Client: The target is a bacterial GIY-YIG domain-containing protein: MNKSSYVYILASGLNGTLYVGVTSNLIKRVWQHREGLADGFSKQYGVKNLVWYEVHAEIAEAIRREKQIKKWDRRWKLELIQKSNPRWLDLYADITS

The starting nanobody, numbered sequentially along its chain, is: EVQLVESGGGLVQPGRSLTLSCAASGSITDLNMMGWYRQAPGKQRELVAAIHRDITIYADSVKGRFTISRDNAKNSIYLQMNSLRPEDTALYYCARIDFGSGWKYYWGQGTQVTVSS

The two are predicted to dock like this:
């Protein structure tokens, strides 16, 4: 019953192209992006690395947050990433362990 | 060292079914992330289906027709391919995907599936 929802940012690499999304299944959704099965933009620009995510108890909160972040200037998205992940490491291994 | 051996390919008519098998030699340590990829002549290798714990993903072109499954006791995964079409013709590879500081793929030798009249 208590499904978590996630807002996430993918990057093509260090200081690269960004994609902002929301999902109820982060492991599956990032895997789909990695394999080119989720979104034409992420496939076209090689946006595959999970560099930031945030957990929400309710999907409506996650959706509002995702819409908020999408509207930000790029530098504000970079600040989110750099605060918790200054090396822009791919966080996928952390969420699958 | 893990080796992956595919079997079950062959020549079949459109609309028929095949089951592919992939056996891993040696111990599959702590990773259940495995999948099937295919490569048709002149095309890049593409994901067909993958499985990790209870998560499965499928390429759109095969959803509803193909099913990936796993038998951990036999260190094996399977691909049930129904309603085969000529465009499914390809060399099918079993893969193991390990995570660490990045994504690392280990490939089998492949098994040929040919769908033709």
């Amino acid at each position: 019953m208590n499904k978590s929802s996630y807002v996430y940012i993918l990057a093509s690499g260090l200081n690269g192209t960004l994609y902002v999304g929301v999902t109820s299944n982060l492991i599956k959704r990032v895997w789909q992006h990695r394999e080119g099965l989720a979104d034409g933009f992420s496939k076209q620009y090689g946006v595959k690395n999970l560099v930031w995510y945030e957990v929400h108890a309710e999907i409506a909160e996650a959706i509002r947050r995702e819409k908020q972040i999408k509207k930000w200037d790029r530098r504000w998205k970079l600040e989110l990433i750099q605060k918790s992940n200054p090396r822009w490491l791919d966080l996928y291994a952390d969420i699958t362990s | 060292e893990v080796q992956l051996v595919e079997s079950g390919g062959g020549l079949v008519q459109p609309g028929r079914s095949l089951t592919l098998s992939c056996a891993a030699s040696g111990s599959i340590t702590d990773l259940n992330m495995m999948g099937w990829y295919r490569q048709a002549p002149g095309k890049q290798r593409e994901l067909v289906a993958a499985i990790h714990r209870d998560i499965t993903i499928y390429a759109d072109s095969v959803k509803g027709r193909f099913t990936i499954s796993r038998d951990n006791a036999k260190n094996s995964i399977y691909l049930q391919m129904n309603s085969l079409r000529p465009e499914d013709t390809a060399l099918y590879y079993c893969a193991r995907i390990d995570f660490g500081s990045g994504w690392k793929y280990y490939w089998g030798q492949g098994t040929q599936v040919t769908v033709s009249s």

Consultant: All structures and effects on binding here are computed predictions, not measurements.

Client: Which way does binding move with Trp103Tyr in the binder's CDR3?

Consultant: Downward: predicted binding deteriorates. Trp103 lies against the target's Trp31, Arg34 and Tyr92 and hydrogen-bonds to its Asp90. The smaller tyrosine ring may fit that patch poorly, but the variant has no reliable pose to confirm this. The starting design remains the reference.

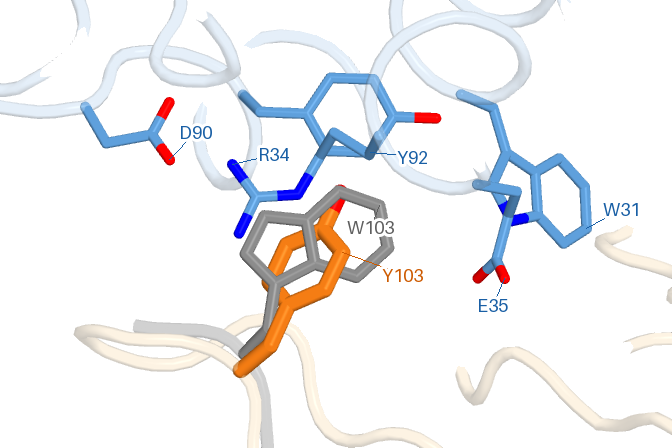
Trp103Tyr, with the old side chain gray, the new one orange, and target Trp31, Arg34, Glu35, Asp90 and Tyr92 blue. Throughout, dashed lines are the polar contacts of just the one model drawn; some don't hold up in repeat predictions, and the text doesn't count them.

Client: Is Ile57Met in CDR2, with Tyr105Trp in CDR3, a neutral change?

Consultant: No, it's predicted to be highly detrimental. In the reference, Ile57 rests on the target's Lys28 and Trp31, and Tyr105 hydrogen-bonds to its Glu35. Tryptophan lacks tyrosine's hydroxyl, which could matter, but the variant cannot be placed confidently and neither edit can be blamed alone.

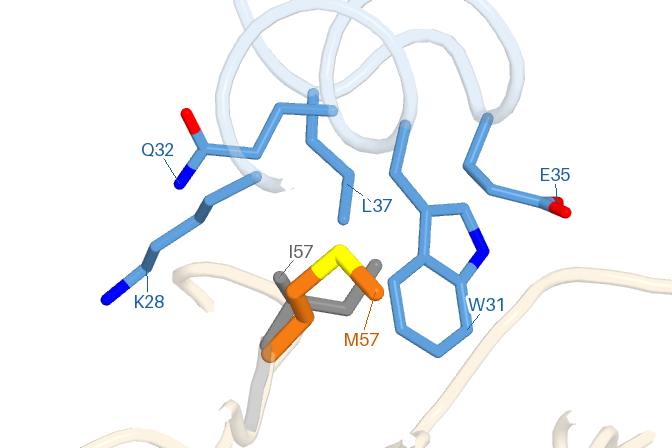
Ile57Met, overlaid on the reference pose, near target Lys28, Trp31 and Gln32.

Client: True or false: Arg53Thr in CDR2, with Trp103Asp, strengthens binding.

Consultant: False; predicted binding is essentially unchanged. Arg53 only grazes the target's Thr96 and Ser97, and threonine makes no lasting contact. Asp103 trades tryptophan's packing for a salt bridge to target Arg34, though it sits near the similarly charged Asp90. The binder's His52 gains a hydrogen bond to the target's Thr96 backbone and Phe99 reaches target Arg34, while Ile55 leaves target Trp31. These shifts may cancel out, and the reference stands.

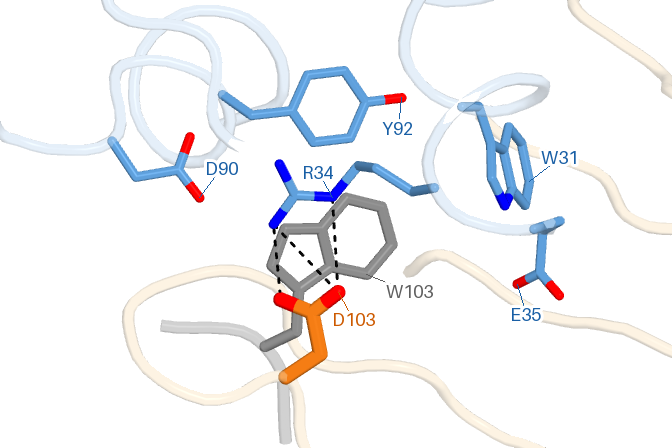
Trp103Asp among target Trp31, Arg34, Asp90 and Tyr92.

Client: For Ala50Tyr in CDR2, what is the direction of any change?

Consultant: Steeply downward in predicted binding, so alanine stays. Its methyl group sits against target Trp31, probably leaving too little room for a ring, although there is no trustworthy pose to show a clash.

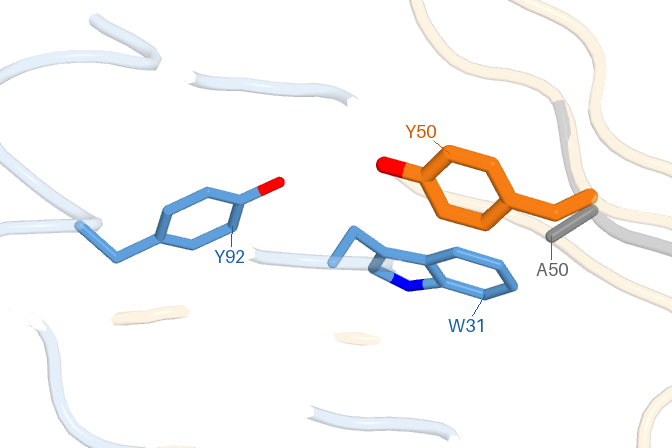
Ala50Tyr beside target Trp31 and Tyr92.

Client: Is His52Gln in CDR2 neutral as far as binding goes?

Consultant: Yes, neutral in the prediction. Glutamine leans on target Trp31 just as histidine does, suggesting that either polar side chain can supply this contact. The reference is unchanged.

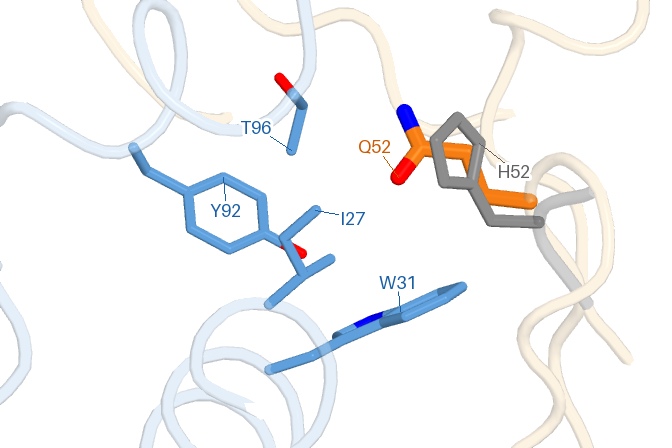
His52Gln with target Ile27, Trp31, Tyr92 and Thr96.

Client: True or false: Trp103Arg strengthens binding.

Consultant: False; modelled binding stays about level, and the edit is not kept. Arginine gives up tryptophan's contacts and brings positive charge near the target's Arg34 and Lys48, while binder Phe99 loses target Ala93. In possible compensation, the binder's Met33 meets target Thr96, and Arg53 hydrogen-bonds to the backbone of target Ser97.

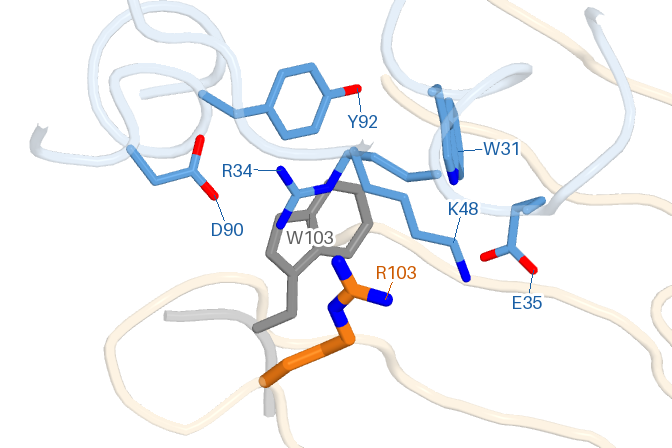
Trp103Arg with target Trp31, Arg34, Lys48, Asp90 and Tyr92.

Client: Which way does binding go with Tyr58Met in CDR2 plus Tyr105Arg?

Consultant: Downward: it is predicted to weaken, and both edits are dropped. Tyr58 only brushes target Leu37, whereas Tyr105 hydrogen-bonds to target Glu35. Arginine could in principle pair with that glutamate, but no dependable pose emerges, and the two edits' effects cannot be separated.

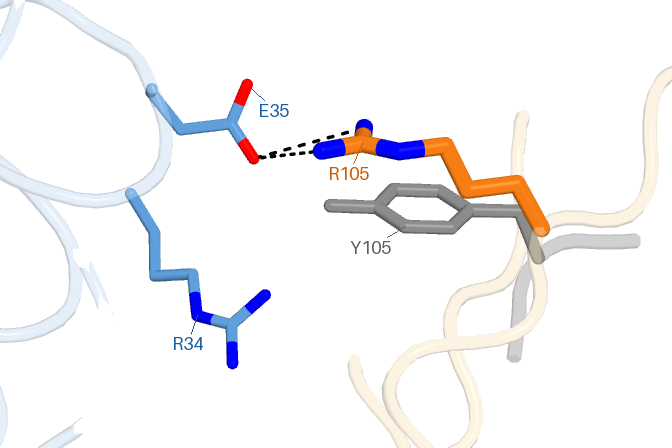
Tyr105Arg beside target Arg34 and Glu35.

Client: Is Arg53Asn a neutral change?

Consultant: Yes, it's expected to be neutral. The shorter, uncharged asparagine loses arginine's glancing touch on the target's Thr96 and Ser97, which apparently contributes little. The reference keeps arginine.

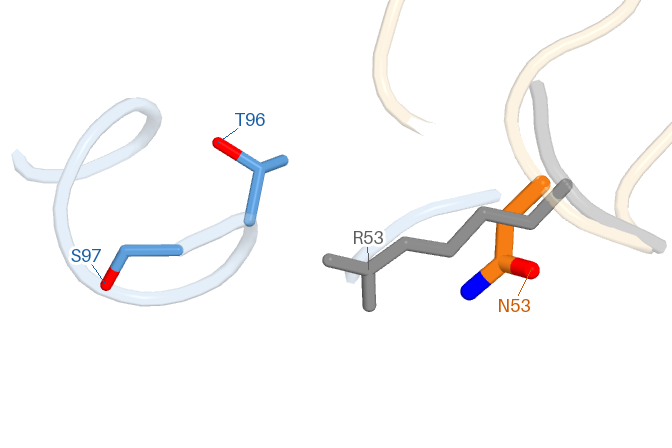
Arg53Asn near target Thr96 and Ser97.

Client: True or false: Arg53Gln strengthens binding.

Consultant: False; computed binding is much the same, so the reference holds. Glutamine is longer than asparagine, yet it also finds no stable contact at the end of the target chain.

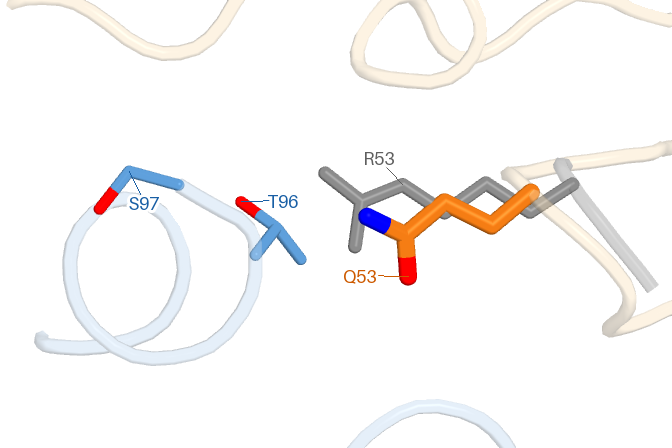
Arg53Gln near target Thr96 and Ser97.

Client: For His52Phe, which way does binding move, if at all?

Consultant: Upward: predicted binding improves, and this variant becomes the reference. Histidine packs against target Trp31 alone, whereas phenylalanine also reaches Ile27 and Thr96. Since glutamine makes no difference here, the likely explanation is that a somewhat larger, nonpolar ring covers this largely hydrophobic patch better.

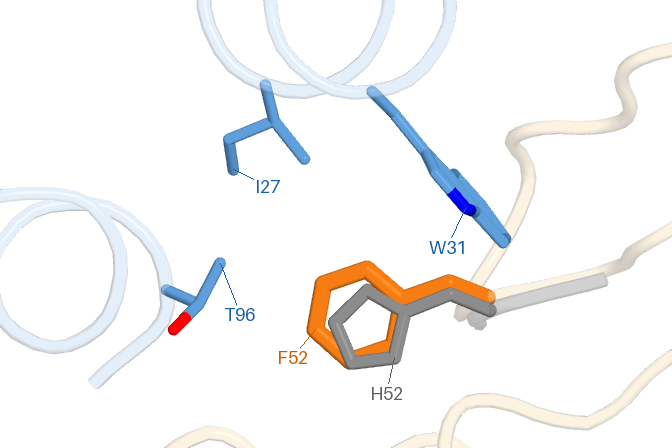
His52Phe with target Ile27, Trp31 and Thr96.

Client: Is Phe99Trp in CDR3 neutral?

Consultant: Yes, by the prediction. In the new reference, Phe99 spans the target's Tyr92, Ala93 and Thr96. Tryptophan retains only Tyr92, while the binder's framework Leu47 picks up target Leu37. The bigger ring offers no evident advantage and is not carried forward.

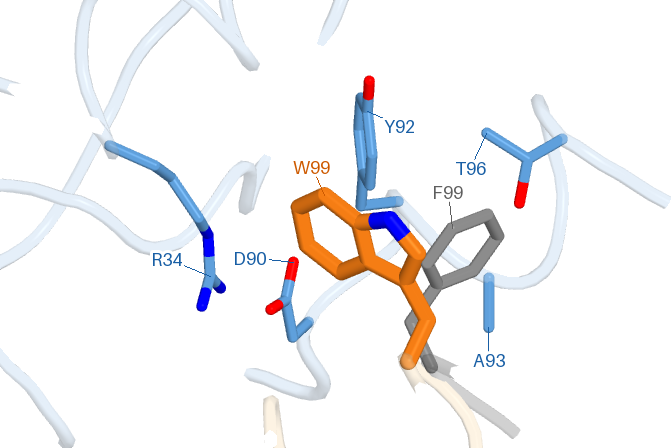
Phe99Trp alongside target Tyr92, Ala93 and Thr96.

Client: True or false: Leu31Asn in CDR1, with Ile51Met in CDR2, strengthens binding.

Consultant: True, modelled binding improves, and both edits join the reference. Their own contacts don't explain it: before and after, binder position 31 has no persistent contact and position 51 only skims target Trp31. Elsewhere, binder Ile57 gains packing with target Gln32, and binder Ile97 with target Trp31. The loops may settle differently, but neither edit can take the credit alone.

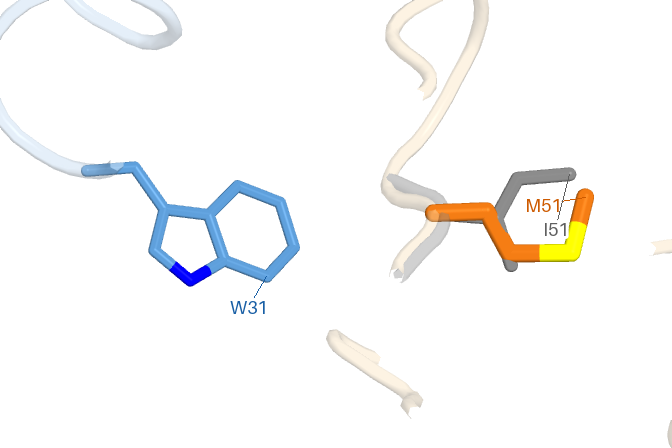
Ile51Met near target Trp31.

Client: What is the direction of any change for Arg53His with Trp103His?

Consultant: Downward: predicted binding deteriorates sharply, and the pair is discarded. In this reference, Arg53 hydrogen-bonds to the backbone of target Thr96, and Trp103 still covers the target's Trp31, Arg34 and Tyr92 and bonds to Asp90. Histidines may fall short of those partners, but the variant's placement is too uncertain to tell.

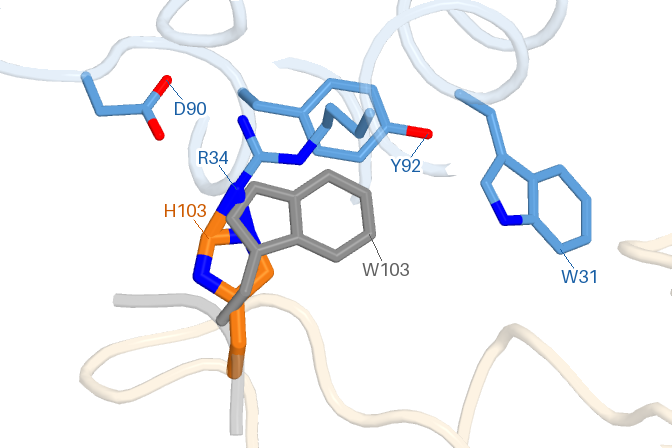
Trp103His among target Trp31, Arg34, Asp90 and Tyr92.

Client: Is Ala50Ile with Trp103Met a neutral change?

Consultant: No, it's computed to be very harmful, so neither is kept. Branched isoleucine may crowd target Trp31 where alanine fits, consistent with Ala50Tyr. Methionine also lacks tryptophan's ring and its hydrogen-bond donor for target Asp90. With paired edits and no credible pose, the cause stays open.

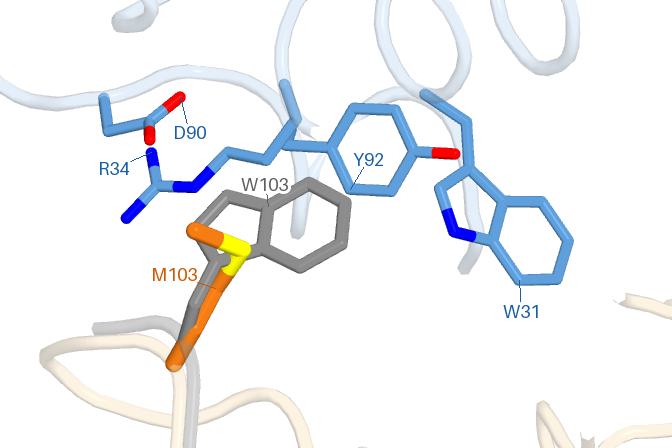
Trp103Met, overlaid on the reference pose, with target Trp31, Arg34, Asp90 and Tyr92.

Client: True or false: Met33Leu in CDR1, with Tyr105Asn, strengthens binding.

Consultant: False; predicted binding gets far weaker, and the reference stands. Flexible Met33 fits against the target's Trp31 and Tyr92, where branched leucine may sit badly. Asparagine may be too short to replace Tyr105's hydrogen bond to target Glu35. Either could matter, and the variant yields no clear binding arrangement.

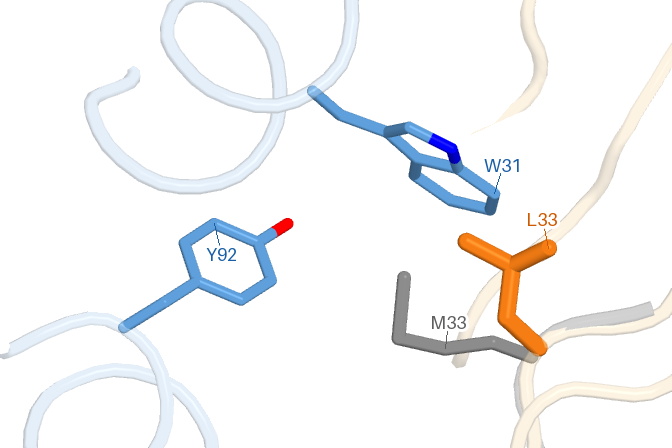
Met33Leu, overlaid on the reference pose, beside target Trp31 and Tyr92.

Client: Which way does binding move for Phe52Trp with Ile57Ser?

Consultant: Far downward in the prediction, so both are set aside. Tryptophan may overfill the spot where Phe52 meets the target's Ile27, Trp31 and Thr96. Small, polar serine would probably forfeit Ile57's packing on the target's Lys28, Trp31 and Gln32. No reliable pose is available to check either idea.

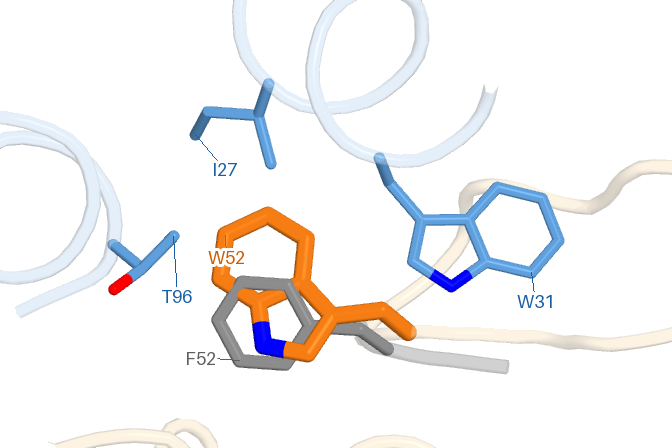
Phe52Trp with target Ile27, Trp31 and Thr96.

Client: Is Gly100Tyr in CDR3 neutral for binding?

Consultant: No, it's predicted to be beneficial, and the variant becomes the reference. Glycine makes no consistent contact, whereas tyrosine lies against target Ala93, and binder Arg53 adds packing on target Thr96. Binder Thr56 loses a backbone hydrogen bond to target Lys28, and binder Ile97 leaves target Trp31. Broader coverage of the helix bearing Ala93 and Thr96 plausibly outweighs those losses.

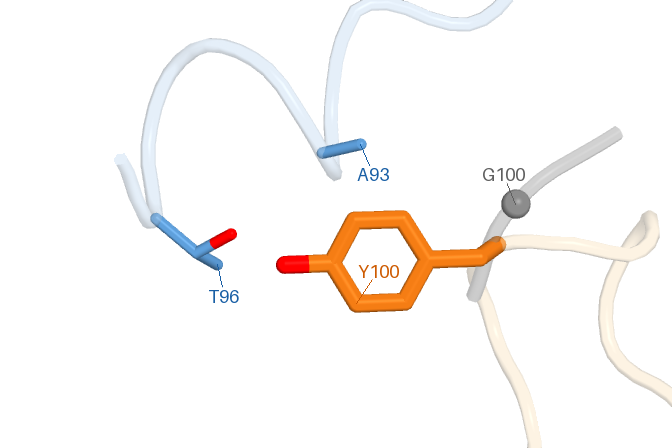
Gly100Tyr beside target Ala93 and Thr96.

Client: Which design is best overall?

Consultant: The one carrying Leu31Asn, Ile51Met, His52Phe and Gly100Tyr. It is predicted to bind far better than the start, with a confidently modelled interface. Its sequence is: EVQLVESGGGLVQPGRSLTLSCAASGSITDNNMMGWYRQAPGKQRELVAAMFRDITIYADSVKGRFTISRDNAKNSIYLQMNSLRPEDTALYYCARIDFYSGWKYYWGQGTQVTVSS

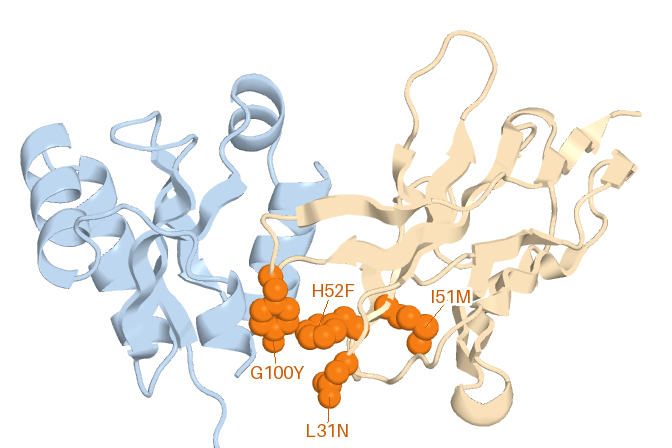
The whole final complex, with the target pale blue, the binder pale orange and side chains that differ from the start as orange spheres.

Client: What does this target want from a binder?

Consultant: The predictions favor close-fitting nonpolar cover around the target's Trp31. The binder supplies it with flexible Met33, small Ala50, aromatic Phe52 and aliphatic Ile55 and Ile57. They also favor aromatic rings at binder positions 99 and 100, which together cover the target's Tyr92, Ala93 and Thr96. Target Glu35 takes hydrogen bonds from the binder's Tyr37 and Tyr105, with Leu47 packed alongside. The binder's Asn31 and Met51 are favored as a pair, perhaps indirectly.

Binder Trp103 combines broad packing with a hydrogen bond to target Asp90, but follows no simple rule: arginine is tolerated, as is aspartate alongside Arg53Thr, while tyrosine is not. Binder position 53 accepts uncharged polar residues in the starting design, though its arginine engages target Thr96 in the final one.

The predictions argue against bulk at binder position 50. They also suggest caution in replacing Met33, Ile57 or Tyr105, enlarging Phe52, or putting histidine or methionine at 103, although that evidence comes only from paired edits.